The target is a DUF302 domain-containing protein from Gammaproteobacteria: MNLPKPGKGAFFLTALLLSTLVLPASPGWTQTLPKPEVVGSSWVYKTQGLYHNVRDDLVQAIQDEGLVISYTAHLASMLRRTADATGAKKQVYENAESLLFCSAELTYELTLSNPHNITLCPYSISIYTLSETPDTVNLSIRAPELEQADYAAVHQLLEQIIAGTLSW

The starting binder is a 117-residue nanobody (VHH): QVQLQESGGGLVQPGGSLRLSCAASGSISSIRTMGWYRQAPGKQRELVAAIRSDGRTKYADSVKGRFTISRDNAKNTVYLQMNSLKPEDTAVYYCTANDLYTDERYWGQGTQVTVSS

In silico complex, binder last:
């Protein structure tokens, strides 16, 4: 297998840079993940706090798993911009975003098992506050399809991220 | 762009103390969370401590009660006071900063801490 073609004499420097990308194996938090509310197609975890502080904690938790946020859907902003065109009369959210990300390793494993599992990426976590309760921050995920064994590792990852977010 | 400059590492005897510093410079107006991670030889990088701009802190269980993170917002500098040092604290310590608006995370170059007699 001719995979490595190292035509450069900078291997020593490259090796040092690569060692800085090793991900932490286990964050040292002491808080147990609370049981979610199951509401329709969503599992919802709640915490009290300022939206932006909890959002910063969520971003850090995603990054601590070595993941990059590939897209952020700005849902409350979108609903406000489109309210006249849709006839919307009530502002449901004070803040609402969905953070989209994927794991290259999990995606490879899922698609090797079944190539149509590509539809599982990206994974997402939604973070939002309702207009009536702006100090209650919701973190939600789509309810896992329990019969889908391929999704178990993705679900575990999502719960680790939520646990990390709530460990402050 | 944000640059992070660590200092304060070195060799210390068990039971001793060190104070690490990390100064942030560049486009720093949206930095909210700063922290310290460490990586020992043959181990994965782990969180040591983090501090938000509102002053709230988070510590790894292995360092609680021994390490204190603090922040000088006027200098955009975070400190890690490391007391009662043990050989298992030996690692390269990395400063980090998270940008609120870009969701980017910045890393320093690292500073070596060695706890040995």
């Amino acid at each position: 297998m001719n995979l490595p073609k190292p035509g450069k004499g900078a291997f020593f420097l490259t090796a040092l840079l690569l060692s800085t990308l090793v991900l932490p194996a286990s964050p040292g938090w002491t808080q147990t993940l609370p049981k979610p509310e199951v509401v329709g197609s969503s599992w919802v975890y709640k915490t009290q706090g300022l939206y932006h502080n909890v959002r910063d904690d969520l971003v850090q938790a995603i990054q601590d798993e070595g993941l990059v946020i590939s897209y952020t859907a700005h849902l409350a902003s979108m609903l406000r911009r489109t309210a006249d065109a849709t006839g919307a009369k009530k502002q449901v959210y004070e803040n609402a975003e969905s953070l989209l990300f994927c794991s290259a390793e999990l995606t490879y494993e899922l698609t090797l098992s079944n190539p149509h599992n590509i539809t599982l990426c990206p994974y997402s976590i939604s973070i939002y506050t309702l207009s009536e309760t702006p100090d209650t921050v919701n973190l939600s995920i789509r309810a896992p399809e329990l019969e889908q064994a391929d999704y178990a590792a993705v679900h575990q990852l999502l719960e680790q991220i939520i646990a990390g977010t709530l460990s402050w | 762009q944000v640059q992070l400059q660590e200092s304060g590492g070195g060799l210390v005897q068990p039971g001793g103390s060190l104070r690490l510093s990390c100064a942030a410079s560049g486009s720093i107006s949206s930095i909210r969370t700063m922290g310290w991670y460490r990586q020992a030889p043959g181990k994965q990088r782990e969180l040591v401590a983090a501090i938000r701009s509102d002053g709230r802190t988070k510590y790894a269980d292995s360092v609680k009660g021994r390490f204190t993170i603090s922040r000088d917002n006027a200098k955009n500098t975070v400190y890690l006071q490391m007391n009662s040092l043990k050989p298992e604290d030996t690692a390269v310590y990395y400063c980090t900063a998270n940008d609120l608006y870009t969701d980017e995370r910045y890393w320093g170059q690292g500073t070596q801490v060695t706890v040995s007699s």

The site is a mostly helical target surface with acidic D56, D57 and D64, basic R55, polar N53, Q60, Q63 and T72, and hydrophobic L50, V59, I69 and W168. Numbering is sequential along each chain, without an antibody scheme, and residues belong to the binder unless assigned to the target. All structures are predicted, and every effect comes from comparing computed interfaces, not from measurement. Each variant is built on the best design so far, the incumbent.

In R32E+D103G, CDR1 loses an arginine salt-bridged to target D56, and CDR3 loses an aspartate that pairs with target R55 and lies against target V59 and I69. The variant is predicted to bind less strongly than the starting design. No reliable pose emerges, but removing both salt bridges and placing a carboxylate near target D56 are plausible costs.

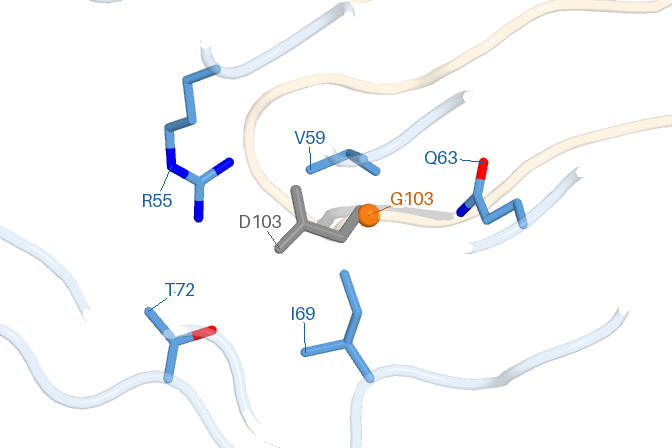
D103G is overlaid on the earlier pose, with the old side chain gray, the new residue orange, and target R55, V59, Q63, I69 and T72 blue. These views use one predicted model apiece and draw its polar contacts as dashes; some don't hold up in repeat predictions, and the text doesn't count them.

R56W+K58M replaces two CDR2 residues that rest on target W168, with R56 hydrogen-bonded to its backbone and K58 to target S167. Modeling suggests that the pair loosens binding. The binder cannot be placed with confidence; hydrophobic bulk may be a poor replacement for these polar contacts.

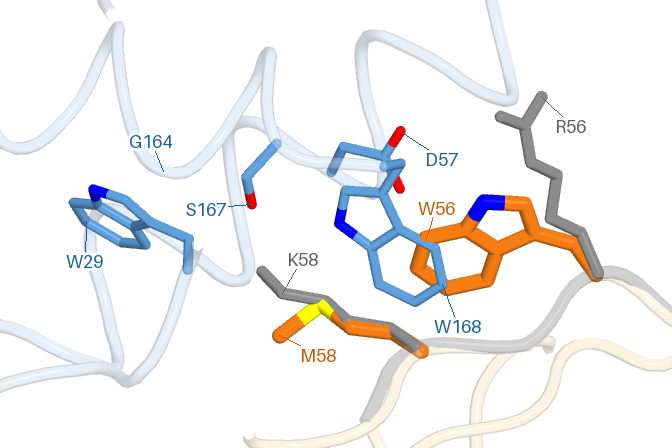
R56W+K58M is overlaid on the earlier pose near target D57, S167 and W168.

R32T+R52Y replaces the arginine paired with target D56 and a CDR2 arginine that pairs with target D57 and touches target N53 and W168. The predicted outcome is a large gain in binding, and this variant becomes the incumbent. T32 hydrogen-bonds to target D56, while Y52 lies against target N53 and D57 and hydrogen-bonds to the latter. The pose shifts, bringing T33 into hydrogen bonds with target D56 at the expense of some contacts with target Q60 and W168. Neutral hydroxyl groups may fit these aspartates better than long arginines do, though neither substitution can be credited alone.

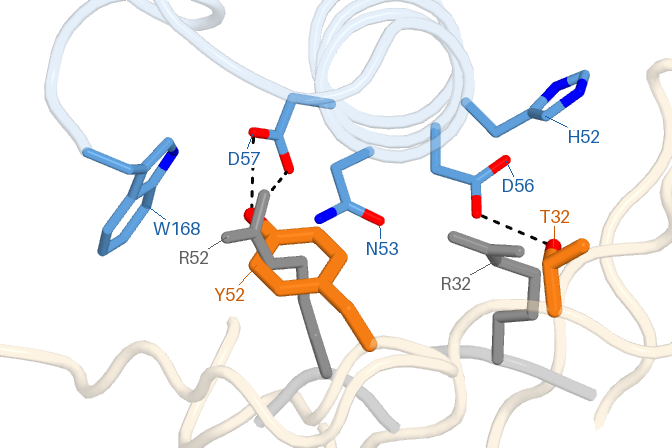
R32T+R52Y is shown with target H52, N53, D56, D57 and W168.

K58Y+R105S removes a lysine that now pairs with target D57, hydrogen-bonds to target Q60 and touches target W168, along with a CDR3 arginine that pairs with target D64 and contacts target Q60 and Q63. The variant is predicted to bind far less strongly than the incumbent. Its pose is uncertain, but losing two cations from an acidic surface is a likely cause.

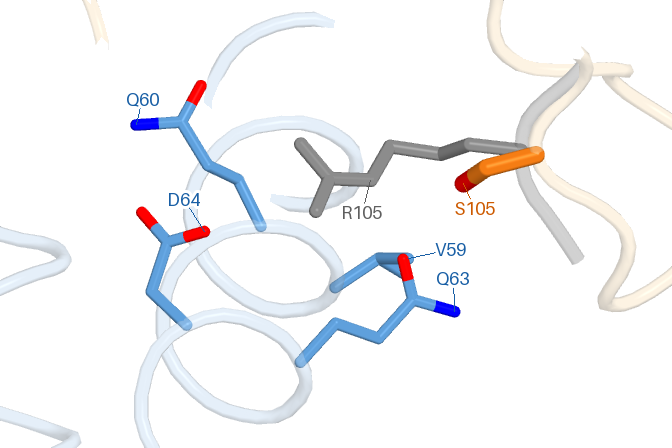
R105S is overlaid on the earlier pose beside target V59, Q60, Q63 and D64.

Y59S+D103I changes a CDR2 tyrosine that grazes target W168 and the aspartate whose side chain contacts target R55, I69 and T72. The modeled complex suggests tighter binding, and both substitutions are carried forward. S59 remains marginal to the interface. I103 gives up the salt bridge, packs against target V59 and I69, and keeps a backbone hydrogen bond to target Q63, while the T102 backbone gains one to target R55. Hydrophobic packing may offset the lost charge pair, but the contribution of S59 is unresolved.

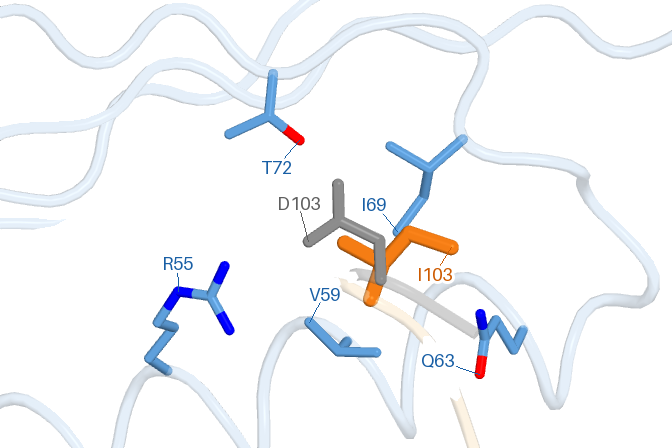
D103I is shown among target R55, V59, Q63, I69 and T72.

K58D+S59V reverses the charge of the lysine contacting target D57, Q60 and W168 and replaces the serine at the edge of target W168. The computed outcome is a large loss of binding. No dependable pose results, and repulsion between D58 and target D57 is a reasonable explanation.

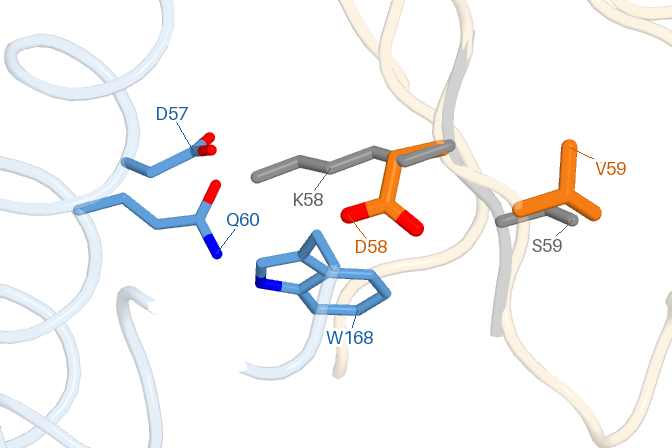
K58D+S59V is overlaid on the earlier pose near target D57, Q60 and W168.

Y52K+S53D replaces the tyrosine lying on target N53 and D57 and a CDR2 serine that only brushes target N53. The variant is expected to bind much less strongly than the incumbent. In a shifted pose, K52 forms salt bridges with target D56 and D57, R56 also pairs with target D57, and D53 finds no stable partner. However, T33 loses its packing and backbone hydrogen bond with target D56, and framework Y37 no longer packs against target D64. Added charge pairs apparently do not compensate for the lost fit.

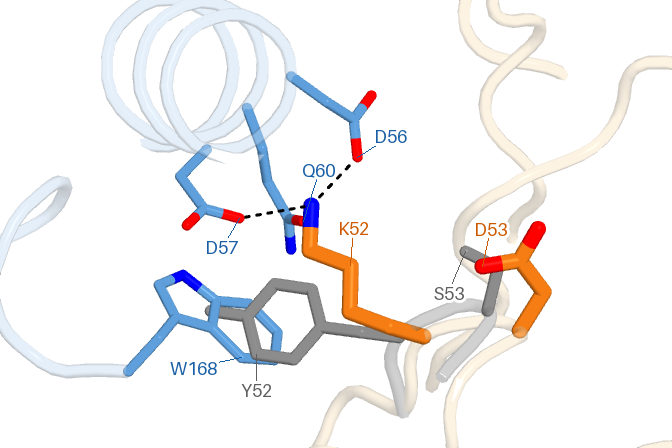
Y52K+S53D is shown with target D56, D57, Q60 and W168, the old binder overlaid on the new pose.

D54R+S59N alters a CDR2 aspartate that touches target L50 and hydrogen-bonds to target N53, plus the serine beside target W168. Modeling suggests that this greatly loosens binding. The pose is unresolved; arginine may be too long to preserve the bond to target N53.

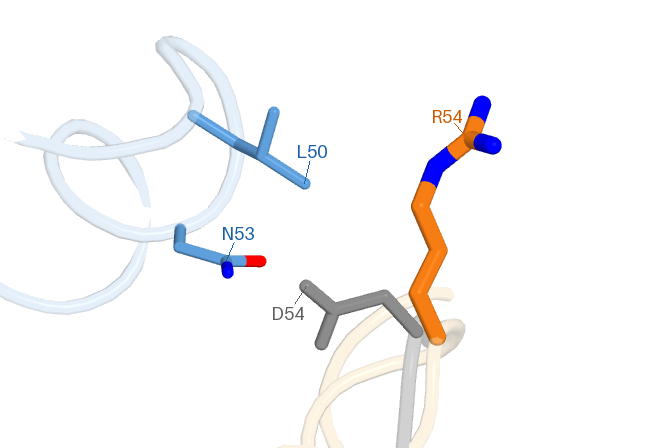
D54R is overlaid on the earlier pose beside target L50 and N53.

N98L+I103D replaces a CDR3 asparagine resting on target D56 and returns the isoleucine on target V59 and I69 to aspartate. The predicted outcome is a gain in binding, making this the new incumbent. L98 reaches target V59 as well as target D56, and D103 recovers the salt bridge to target R55 while retaining the hydrophobic contacts. R56 takes over from D54 against target L50, T33 loses its backbone bond to target D56, and L100 leaves target H52. Leucine plausibly adds nonpolar contact while aspartate restores charge pairing, although their effects are not separated.

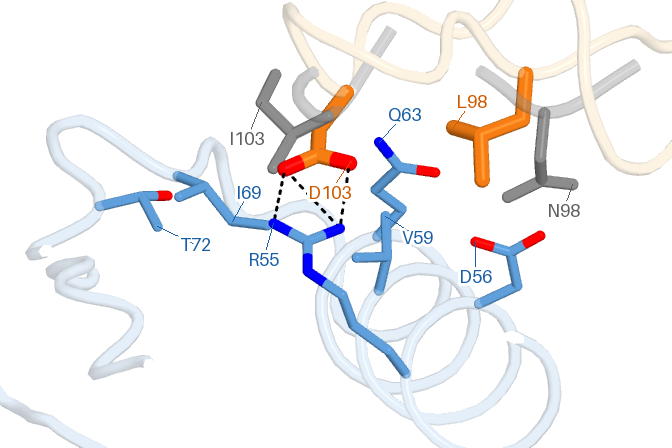
N98L+I103D is shown with target R55, D56, V59, Q63, I69 and T72.

T32D+D54G replaces the residues hydrogen-bonded to target D56 and N53, respectively. The variant is predicted to bind far less strongly than the incumbent. It has no reliable pose, but D32 would probably repel target D56, and glycine has no side chain to offer target N53.

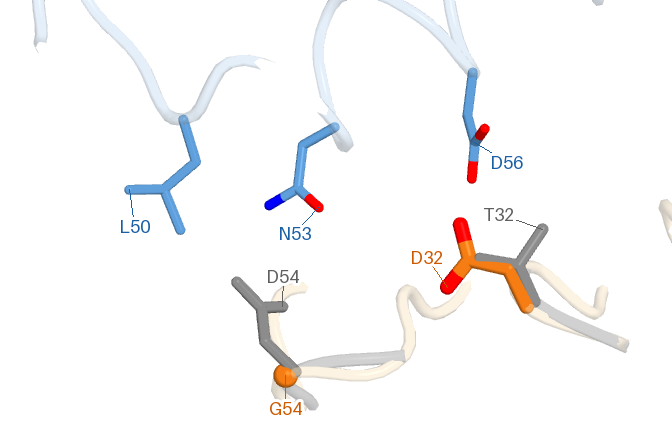
T32D+D54G is overlaid on the earlier pose near target L50, N53 and D56.

S59A+L98I changes the serine bordering target W168 and the leucine spanning target D56 and V59. The modeled complex suggests much looser binding. A59 still only grazes target W168, while I98 keeps target V59 but loses target D56. Branching nearer the backbone may fit poorly here, though this small contact change does not fully explain so large an effect.

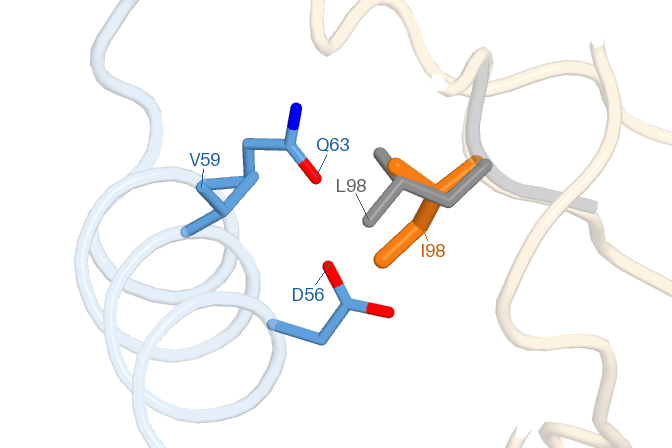
L98I is shown beside target D56, V59 and Q63.

D103G+R105G strips away the side chain contacting target R55, V59 and I69 and the one now hydrogen-bonded to target Q63. The computed outcome is a large loss of binding. G103 retains only its backbone bond to target Q63, which G105 scarcely reaches. Lost side-chain contacts and a more flexible CDR3 are both likely contributors.

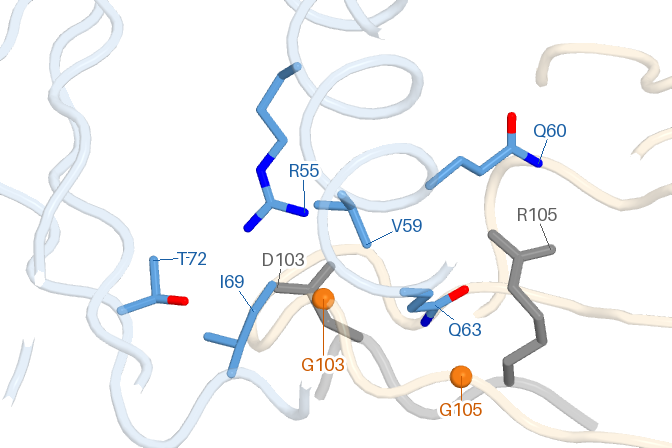
D103G+R105G is shown with target R55, V59, Q60, Q63, I69 and T72.

D54T+D103I replaces two aspartates, one hydrogen-bonded to target N53 and the other engaging target R55, V59 and I69. The variant is expected to bind much less strongly than the incumbent. No trustworthy pose is available. Because I103 appeared in an earlier improvement, suspicion falls on T54, although isoleucine may behave differently alongside L98.

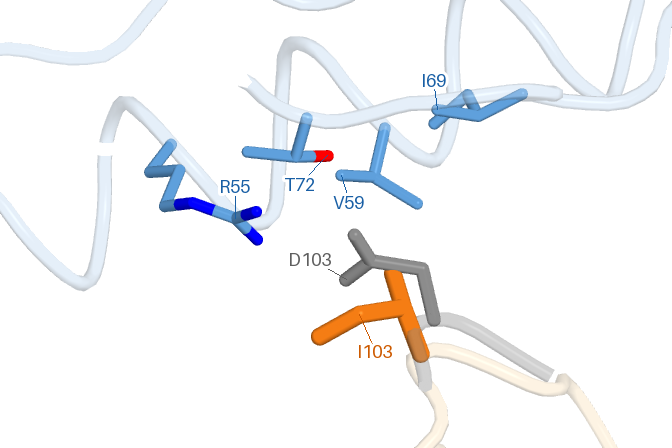
D103I is overlaid on the earlier pose near target R55, V59, I69 and T72.

K58Y+L98T exchanges the lysine contacting target D57, Q60 and W168 and the leucine on target D56 and V59. Modeling suggests that binding loosens sharply. The placement is uncertain, but tyrosine cannot form the salt bridge, and the smaller, polar threonine probably covers target V59 less well.

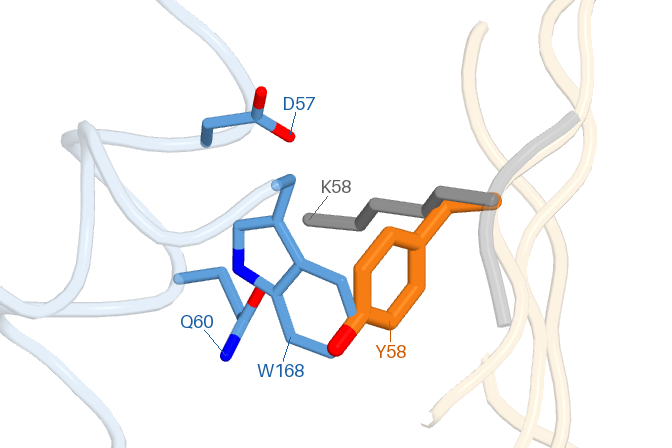
K58Y is overlaid on the earlier pose beside target D57, Q60 and W168.

Y52R+S59Y restores two starting residues, replacing the tyrosine on target N53 and D57 and the serine near target W168. The predicted outcome is a large loss of binding. New contacts cannot be assigned reliably. The result is consistent with a preference for tyrosine over a long cation at position 52, though Y59 may share the blame.

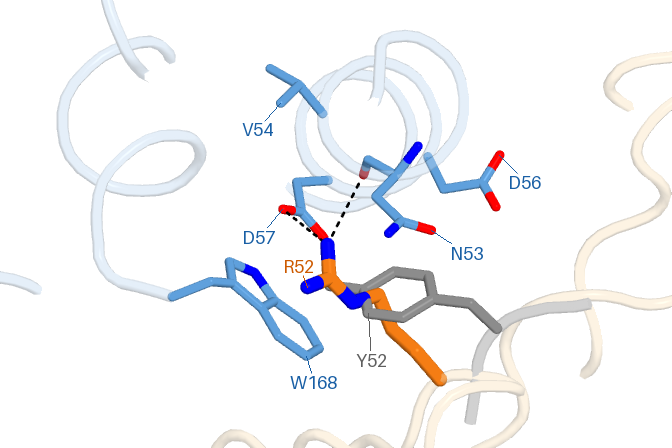
Y52R is shown with target N53, V54, D56, D57 and W168.

The best design overall carries R32T+R52Y+Y59S+N98L, has a confidently modeled interface, and is predicted to bind far more strongly than the start: QVQLQESGGGLVQPGGSLRLSCAASGSISSITTMGWYRQAPGKQRELVAAIYSDGRTKSADSVKGRFTISRDNAKNTVYLQMNSLKPEDTAVYYCTALDLYTDERYWGQGTQVTVSS

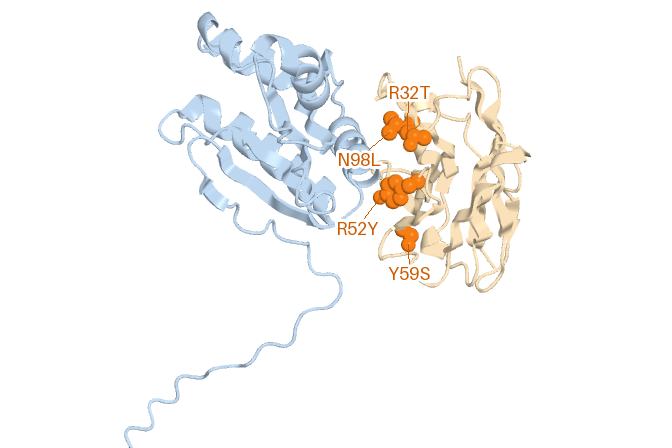
The whole final complex is shown with the target pale blue, the binder pale orange, and side chains that differ from the start as orange spheres.

The predictions favor a binder that meets target D56 and D57 with hydroxyl groups from T32, T33 and Y52, supported by a short hydrogen-bond acceptor, D54, at target N53. They favor charge at particular places: K58 against target D57, where it also reaches target Q60 and W168, and D103 against target R55, although isoleucine is accommodated at 103 in one background. Leucine at 98 spans target D56 and V59, while R105 and framework Y37 and L47 engage target Q63, D64 and W168, respectively. Serine is retained at 59, though its slight contact does not explain why.

The changes to avoid are acids at 32 or 58, long cations at 52, replacement of D54 or K58, beta-branched residues at 98, and glycine at 103 or 105. Because every variant combines two substitutions, these single-position preferences remain inferences.